# Shaping a helical minibinder against the thioesterase PaaI

A tryptophan lies on a β-strand of the hydroxyphenylacetyl-CoA thioesterase PaaI, its broad indole ring surrounded by glutamates and arginines. This surface was the target for an 84-residue minibinder. All structures and binding effects described here are model predictions, and experiments might show something different.

Target sequence: MRERIAADPFCRLLGIHLEALAPGYARLSMTVRPDMANFHGVGHGGAVFALADAAHAAASNSHGVPAVALHVGLHYVAPARPGERLVAEAWEEDRGRRTALYRLAVRRHPDGRLVAAGHGRVFREEPGGGSPPRLGPGAGPLGADAGPAGAARPGPSRDDGEAQR

Starting binder: SREELEDEADDFASSAVDSAEDEIAEAAREGDIDKILSQLMDKVRKKLRALRASGNYPGSLDEFWERVSEKMEELLKKYGVIDD

In silico complex, binder last:
């Protein structure tokens, strides 16, 4: 997991770095660049979300069982500005056979002020090849697919072929 | 009351983090940061699971996670994983 985050082109593009990883926990950091600011001069909510989502993916895939996001949601509570360093953490709140729930938080460093907080839920691909449930509207770009006969493509493959359990 | 539930959640979070410190110090002498982090997370998960099983849901899970985050940052700095 550590090497995969370090080599991830999107994390490199945004300057997202892994600081710590443990079973059910991840800590990642990013400095807000001027090209991440919105028209109000504050860090774009999408950049903050990308950092939190990376932490969620790292923590949820830390057990050696591939996990696919079902939902990721954030509430933004304070702005992040260019030059500020953000730290995102993902904490496993609960883990069952097929699903797990993660607490997400993004804070300014070093003062620890909360920027965003929320939760992520994943489907765990246990040995035996269970099928993931259909992704909800807030979990991916296919949020308008409500019908059972819809052309629901499974989300982007989260199984990169390195998970051997 | 709500304030009593928040106080109980804060005490539980502090106890969970502090109870892991001795085991973390042992792992640190071995120089294995992954083991340190895994042991902290094991203690945190066990305490949270026990709370959920007892039906005593804390009134402020946000405060619980804030305390765990503060302790995690302290340990990461202490053992040289992140800079001050």
């Amino acid at each position: 997991m550590r090497e995969r985050i370090a080599a991830d082109p999107f994390c490199r593009l945004l300057g997202i770095h892994l600081e710590a990883l443990a079973p059910g926990y991840a800590r990642l950091s990013m400095t807000v660049r001027p090209d991440m600011a919105n028209f109000h001069g504050v860090g774009h909510g999408g950049a903050v979300f990308a950092l939190a989502d990376a932490a969620h993916a790292a923590a949820s895939n830390s057990h050696g069982v591939p996990a696919v996001a079902l939902h990721v949601g954030l509430h933004y509570v304070a702005p992040a500005r260019p030059g500020e360093r953000l730290v995102a953490e993902a904490w496993e709140e609960d883990r069952g056979r097929r699903t797990a729930l993660y607490r997400l938080a993004v804070r300014r460093h070093p003062d620890g002020r909360l920027v965003a907080a929320g939760h992520g839920r994943v489907f765990r691909e246990e040995p035996g090849g269970g099928s993931p449930p259909r992704l909800g509207p807030g979990a991916g770009p296919l949020g308008a697919d409500a019908g059972p006969a819809g052309a629901a493509r499974p989300g982007p493959s989260r199984d990169d072929g390195e998970a051997q359990r | 009351s709500r304030e009593e539930l928040e106080d109980e959640a804060d005490d539980f979070a502090s106890s969970a983090v502090d109870s892991a410190e001795d085991e973390i110090a042992e792992a640190a002498r071995e120089g294995d940061i992954d083991k340190i982090l895994s042991q902290l997370m094991d203690k945190v998960r066990k305490k949270l699971r026990a709370l959920r099983a007892s039906g005593n849901y804390p009134g402020s899970l946000d405060e619980f996670w804030e305390r765990v985050s503060e302790k995690m940052e302290e340990l990461l700095k202490k053992y040289g994983v992140i800079d001050d």

On the binder's second helix, Met41 rested against target Trp91 and Tyr25, while Asp34, Arg45 and Arg52 formed salt bridges. On its third helix, Trp65, Val68 and Met72 also gathered around target Trp91. Each mutant was made from, and compared with, the best design so far, called the template.

## R45K/R49Q/R52P

Binder Arg45 hydrogen-bonded to the backbone of target Pro23 and paired with Glu92. Binder Arg49 grazed target Arg95, and Arg52 paired with target Glu93.

The mutant ranked worse and could not be placed reliably on the target. Proline probably disturbed the helix as well as removing a salt bridge, although no replacement was tested alone.

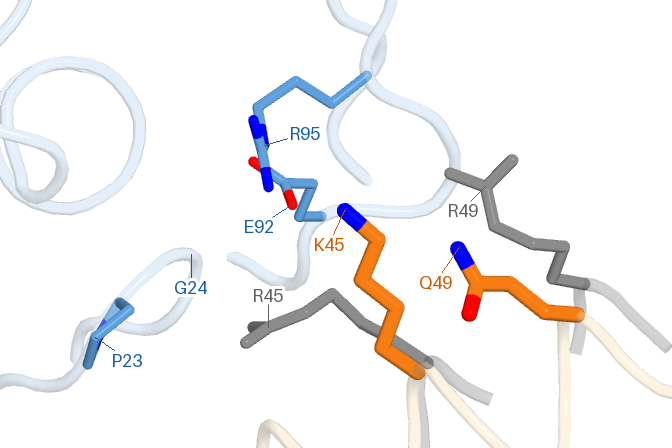
R45K and R49Q laid onto the template's pose, with old side chains gray, new ones orange, and target Pro23, Glu92 and Arg95 blue. Here and below, any dashes link polar atoms that lie close in one sampled model; the description keeps to bonds found in a majority of the models.

## I33T/S38A/W65R

In the binder, Ile33 had no steady partner, Ser38 lay against target Pro23, and Trp65 touched target Trp91, Glu93 and Arg103, hydrogen-bonding to the glutamate.

This combination ranked better and became the template. Thr33 remained free, and Ala38 kept the proline contact. Arg65 lay against target Trp91 and formed a salt bridge with Glu93, which may have outweighed its closeness to the like-charged Arg103. Elsewhere, binder Glu66 gained a bridge to target Arg107, while Arg45 lost its bridge to target Glu92.

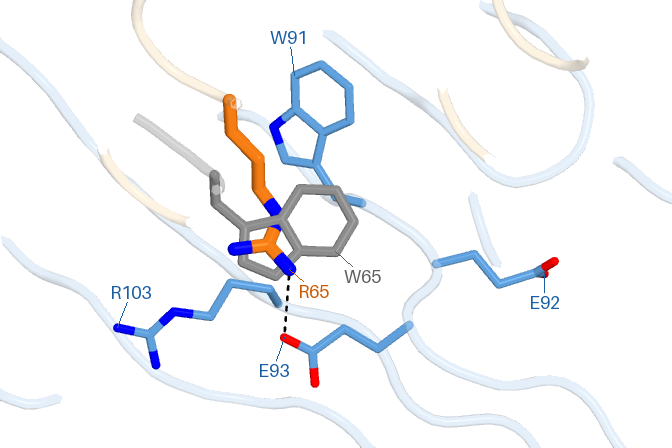
W65R beside target Trp91, Glu93 and Arg103.

## K35A/L37V/L61F

Of these binder residues, only Leu37 reached the target, brushing Arg2, Leu21 and Ala22.

The result ranked far worse, with no dependable binding arrangement. Valine suits helices less well than leucine, but such faint contacts did not explain the loss.

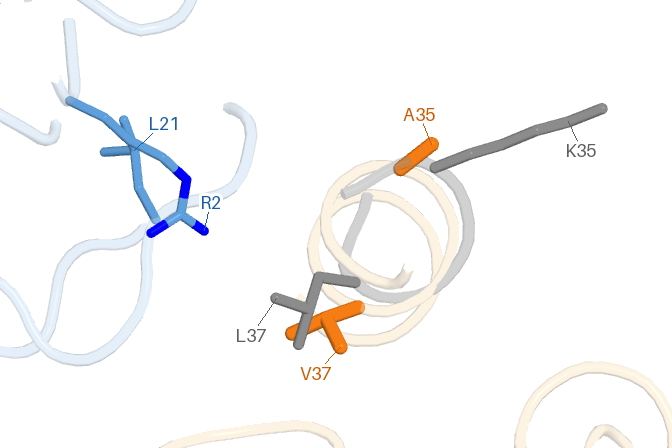
L37V and K35A laid onto the template's pose near target Arg2 and Leu21.

## E73Q

Glu73, on the binder's third helix, formed a salt bridge with target Arg27 and a hydrogen bond with His109.

With the neutral amide, the design ranked far worse and its position became uncertain. This template may have depended on the charge to anchor the helix.

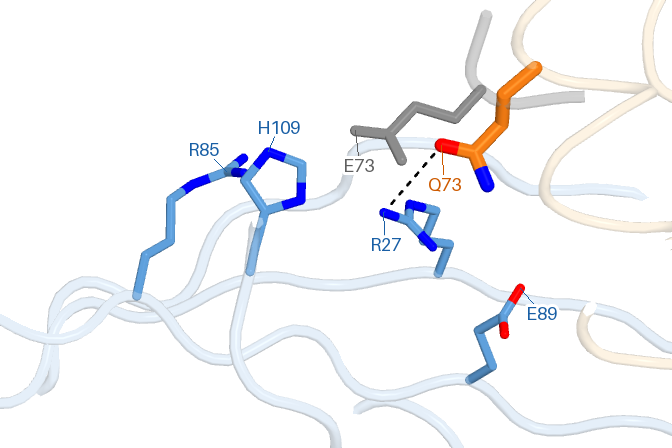
E73Q with target Arg27, Glu89 and His109.

## P58D

Pro58 sat in a binder loop and made no lasting contact with the target.

Aspartate ranked far worse, and no convincing complex emerged. Proline restricts the backbone, so it may have helped orient the two binding helices.

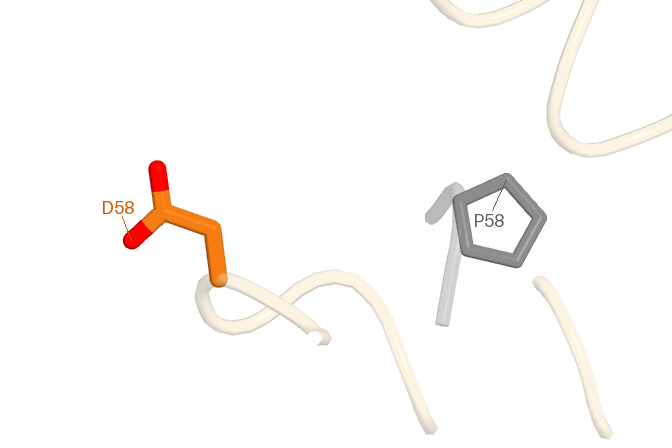
P58D laid onto the template's pose, with no target residue close enough to draw.

## L61F

Leu61, early in the binder's third helix, also lacked a steady target partner.

The mutant ranked far worse and had no reliable placement. The larger ring perhaps disturbed this template's internal packing, and may have contributed to the result of K35A/L37V/L61F.

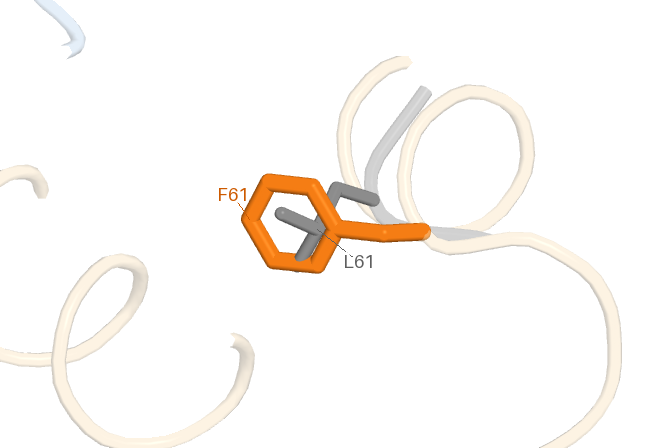
L61F laid onto the template's pose, with no target residue within drawing range.

## M72P

Binder Met72 lay against the ring of target Tyr25.

Proline here ranked far worse, leaving the binding mode unresolved. Lacking a backbone amide hydrogen, it probably distorted the third helix while also removing a nonpolar contact.

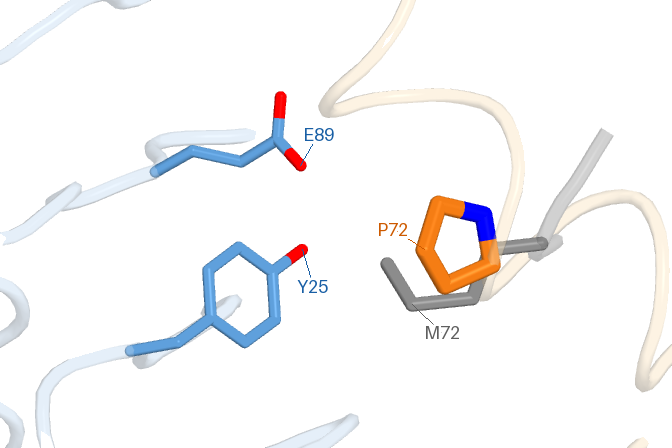
M72P laid onto the template's pose near target Tyr25 and Glu89.

## E66Y

Binder Glu66 ran alongside target Arg107 and paired with its charge.

The tyrosine mutant ranked worse, without a trustworthy pose. In this setting, the ring apparently did not make up for the salt bridge.

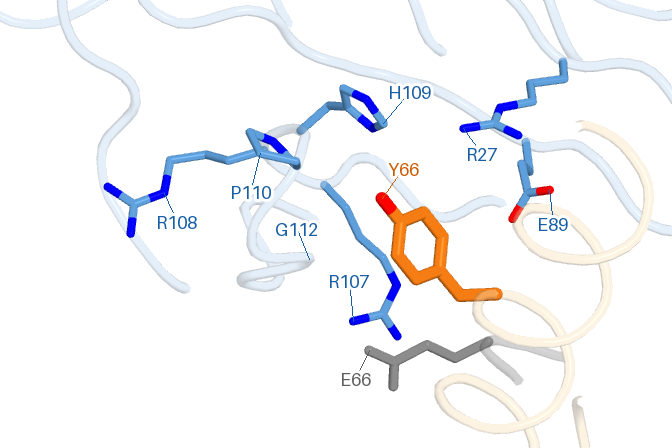
E66Y near target Arg107, His109 and Gly112.

## L37I/A38K/L48K

Along the binder's second helix, Leu37 brushed target Arg2, Leu21 and Ala22, Ala38 met target Pro23, and Leu48 grazed target Trp91.

These replacements ranked far worse and gave no clear docking position. Placing two lysines against largely nonpolar surfaces was a plausible cause.

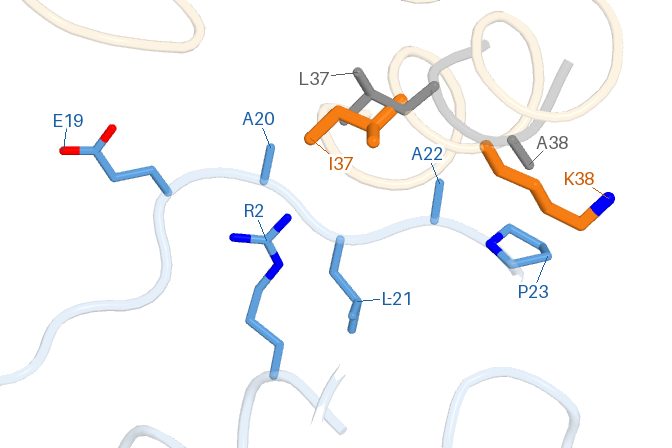
L37I and A38K facing target Arg2 and the stretch from Glu19 to Pro23.

## A38V/R65E/V68T

Binder Ala38 touched target Pro23. Binder Arg65 and Val68 both contacted target Trp91, and the arginine also paired with Glu93.

The mutant ranked far worse and could not be positioned with confidence. Glu65 would be expected to repel target Glu93, although a bulkier Val38 or more polar Thr68 could also have mattered.

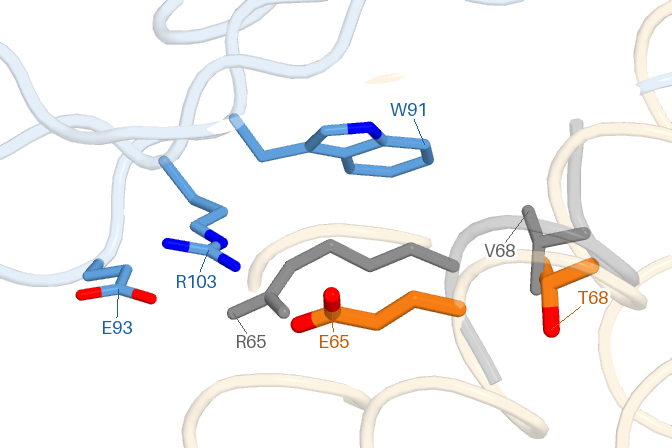
R65E and V68T laid onto the template's pose beside target Trp91, Glu93 and Arg103.

## S54A/L61F/E66Y

Binder Ser54, on the second helix, and Leu61 had no steady target contacts, whereas Glu66 paired with target Arg107.

Together the replacements ranked far better, and all were carried forward. Tyr66 lay against target Arg107 and Gly112, while Ala54 and Phe61 stayed off the interface. Binder Asp42 now reached target Pro23 and Arg45 reached target Gly24 and Trp91, as binder Val44 and Val68 left the tryptophan.

L61F and E66Y had each ranked below the same template alone, so the effects were not additive. Helix-favoring alanine and the two rings may have let the helices settle differently, but the contacts did not establish how.

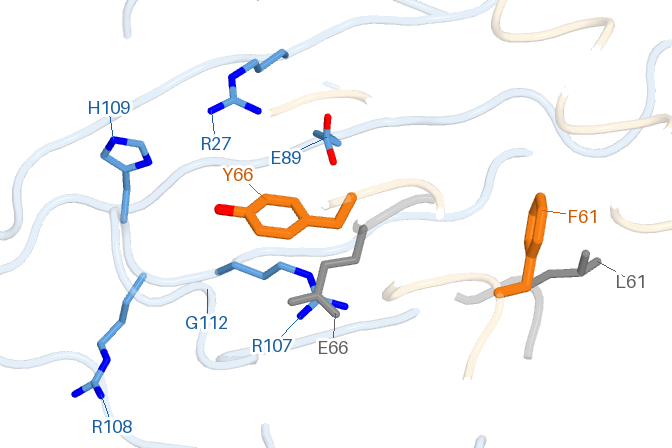
E66Y and L61F, with target Arg107, His109 and Gly112.

## D42A/R45F/Y66K

Binder Asp42 touched target Pro23, and Tyr66 covered target Arg107 and Gly112. Binder Arg45 engaged the target's Pro23 backbone, Gly24, Trp91 and, once again, Glu92.

This mutant ranked far worse, with no credible pose. Phenylalanine could not supply arginine's polar bonds, and lysine probably faced repulsion from target Arg107.

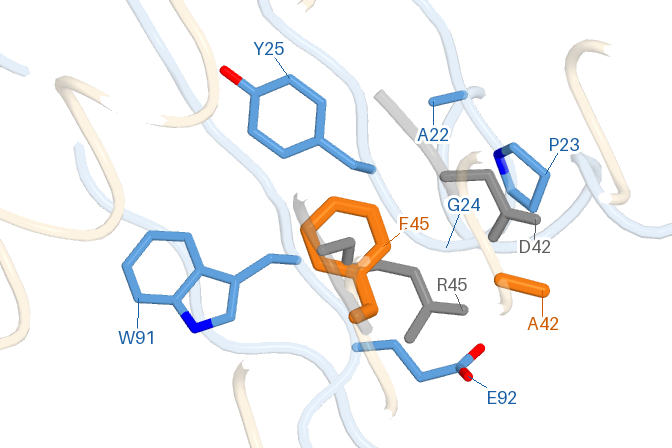
R45F and D42A near target Pro23, Trp91 and Glu92.

## E73Q on the S54A/L61F/E66Y template

Binder Glu73 still paired with target Arg27, but now also lay near the negative charge of target Glu19.

This time glutamine ranked better, and it joined the template. Gln73 stayed against target Arg27 without a salt bridge. Relief of repulsion from Glu19 probably made the difference, since the earlier template had shown no such conflict to offset the lost charge pair.

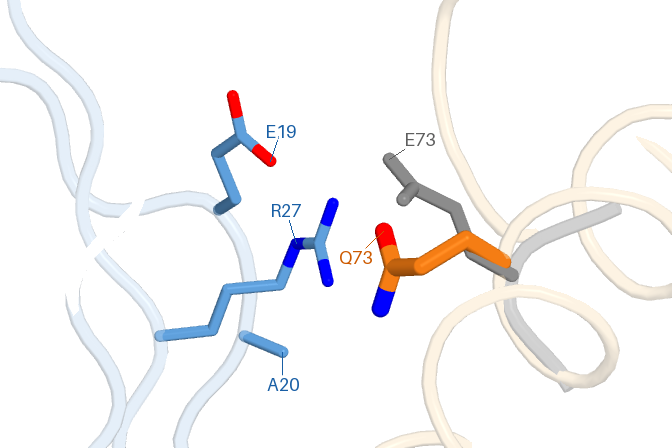
E73Q beside target Glu19, Ala20 and Arg27.

## L37V/P58D/D83P

Binder Leu37 now rested on target Ala20, while the binder's loop residues Pro58 and Asp83 had no steady partners.

The design ranked far worse. Val37 only skimmed target Leu21 and Ala22, and both loop positions stayed free. Binder Ala38 moved from target Ala22 to Pro23, and binder Asp42 and Arg45 lost their packing against target Pro23 and Gly24, respectively. The second helix had apparently shifted, perhaps through the shorter side chain or an altered loop.

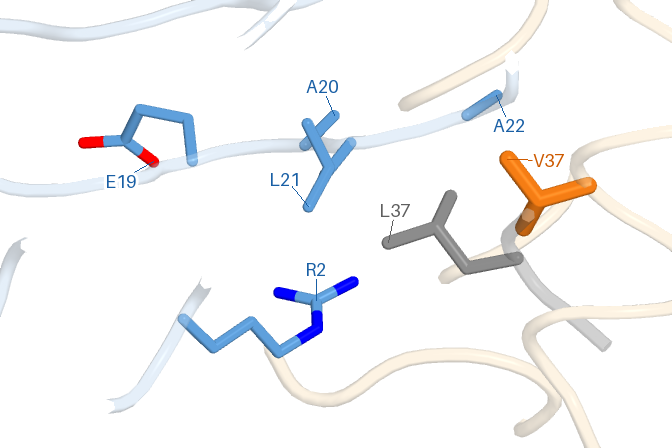
L37V near target Ala20, Leu21 and Ala22.

## L37M/R49H/R52Y

Binder Leu37 contacted target Ala20, while Arg49 and Arg52 formed salt bridges with target Asp94 and Glu93, respectively.

The replacements ranked far worse and left the complex poorly defined. Removing two positive charges opposite an acidic stretch was the likeliest explanation.

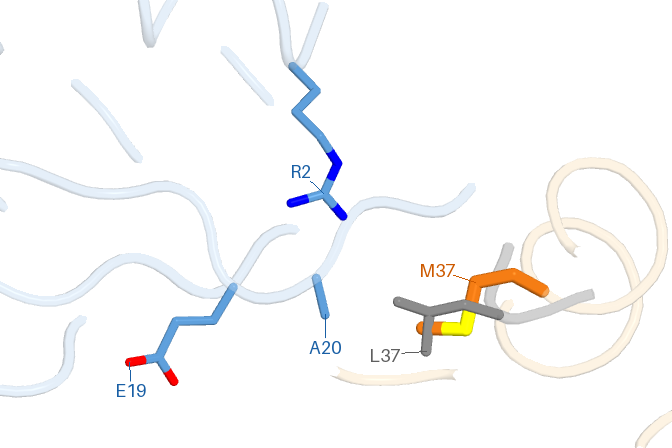
L37M laid onto the template's pose near target Arg2, Glu19 and Ala20.

## D34E/D62S/E70D

Binder Asp34, Asp62 and Glu70 paired with target Arg2, Arg103 and Arg27, respectively, and Glu70 also hydrogen-bonded to target His109.

The mutant ranked far worse, with no reliable orientation. Serine removed one charge, and the changes in length may have misaligned the other two.

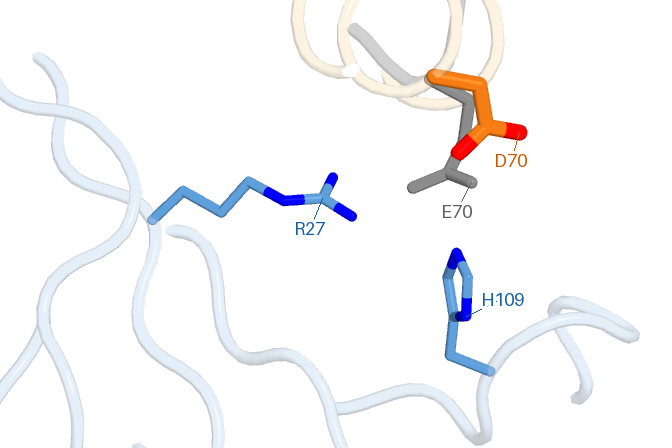
E70D laid onto the template's pose beside target Arg27 and His109.

## R45Q/E70Q/Q73D

Binder Arg45 spanned target Pro23, Gly24, Trp91 and Glu92. Binder Glu70 bonded to target Arg27 and His109, and Gln73 leaned on the same arginine.

This set ranked far worse. Gln45 kept the backbone hydrogen bond and touched target Tyr25 and Trp91, but lacked the Glu92 bridge, and Gln70 scarcely reached its former partners. Asp73 gained a salt bridge with target Arg27, apparently too little compensation.

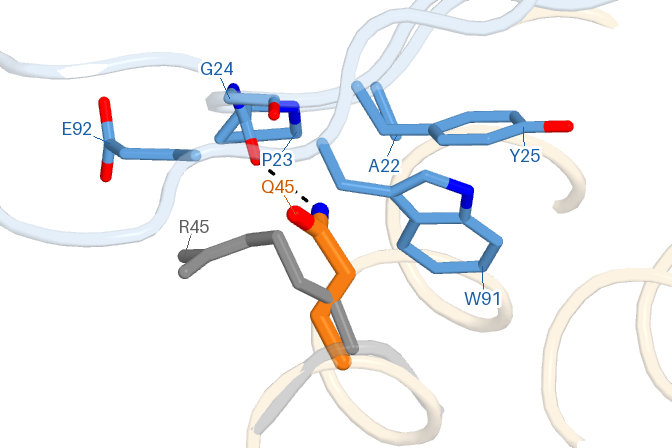
R45Q among target Pro23, Tyr25, Trp91 and Glu92.

## The design carrying I33T/S38A/S54A/L61F/W65R/E66Y/E73Q

The best design ranked far better than the starting binder, and its interface was predicted with confidence.

Final sequence: SREELEDEADDFASSAVDSAEDEIAEAAREGDTDKILAQLMDKVRKKLRALRAAGNYPGSFDEFRYRVSEKMQELLKKYGVIDD

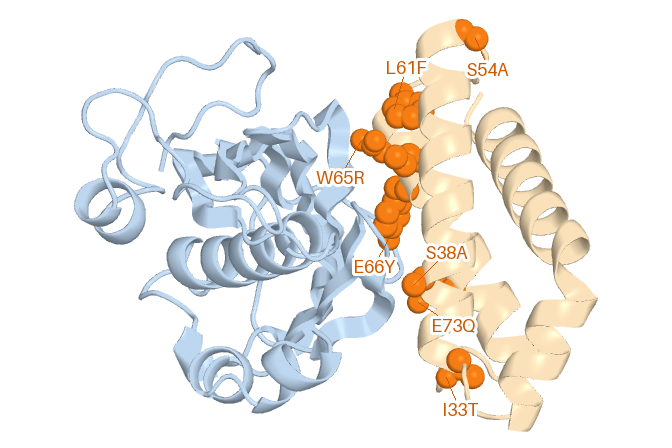
The whole final complex, with the target pale blue, the binder pale orange and side chains that differ from the start as orange spheres.

## What PaaI wanted from a binder

The predictions favored two intact helices that enclosed target Trp91 with binder Arg45, Leu48, Arg65 and Ser69. Charges were matched around this center. Binder arginines at 45, 49, 52 and 65 faced target Glu92, Glu93 and Asp94, while binder acids at 34, 62 and 70 met target Arg2, Arg103 and Arg27. Binder Leu37, a small Ala38 and Met41 supplied nonpolar contacts with target Ala20, Ala22 and Tyr25. Most of these preferences were inferred from contacts and grouped replacements.

Other preferences depended on context. In the binder, Phe61 and Tyr66 were favored together with Ala54 but not singly, and neutral Gln73 only once that position lay near target Glu19. The predictions disfavored mutants that put proline in a binding helix, replaced the loop's Pro58, enlarged Ala38, or stripped arginines from the face opposite the target's acidic strand.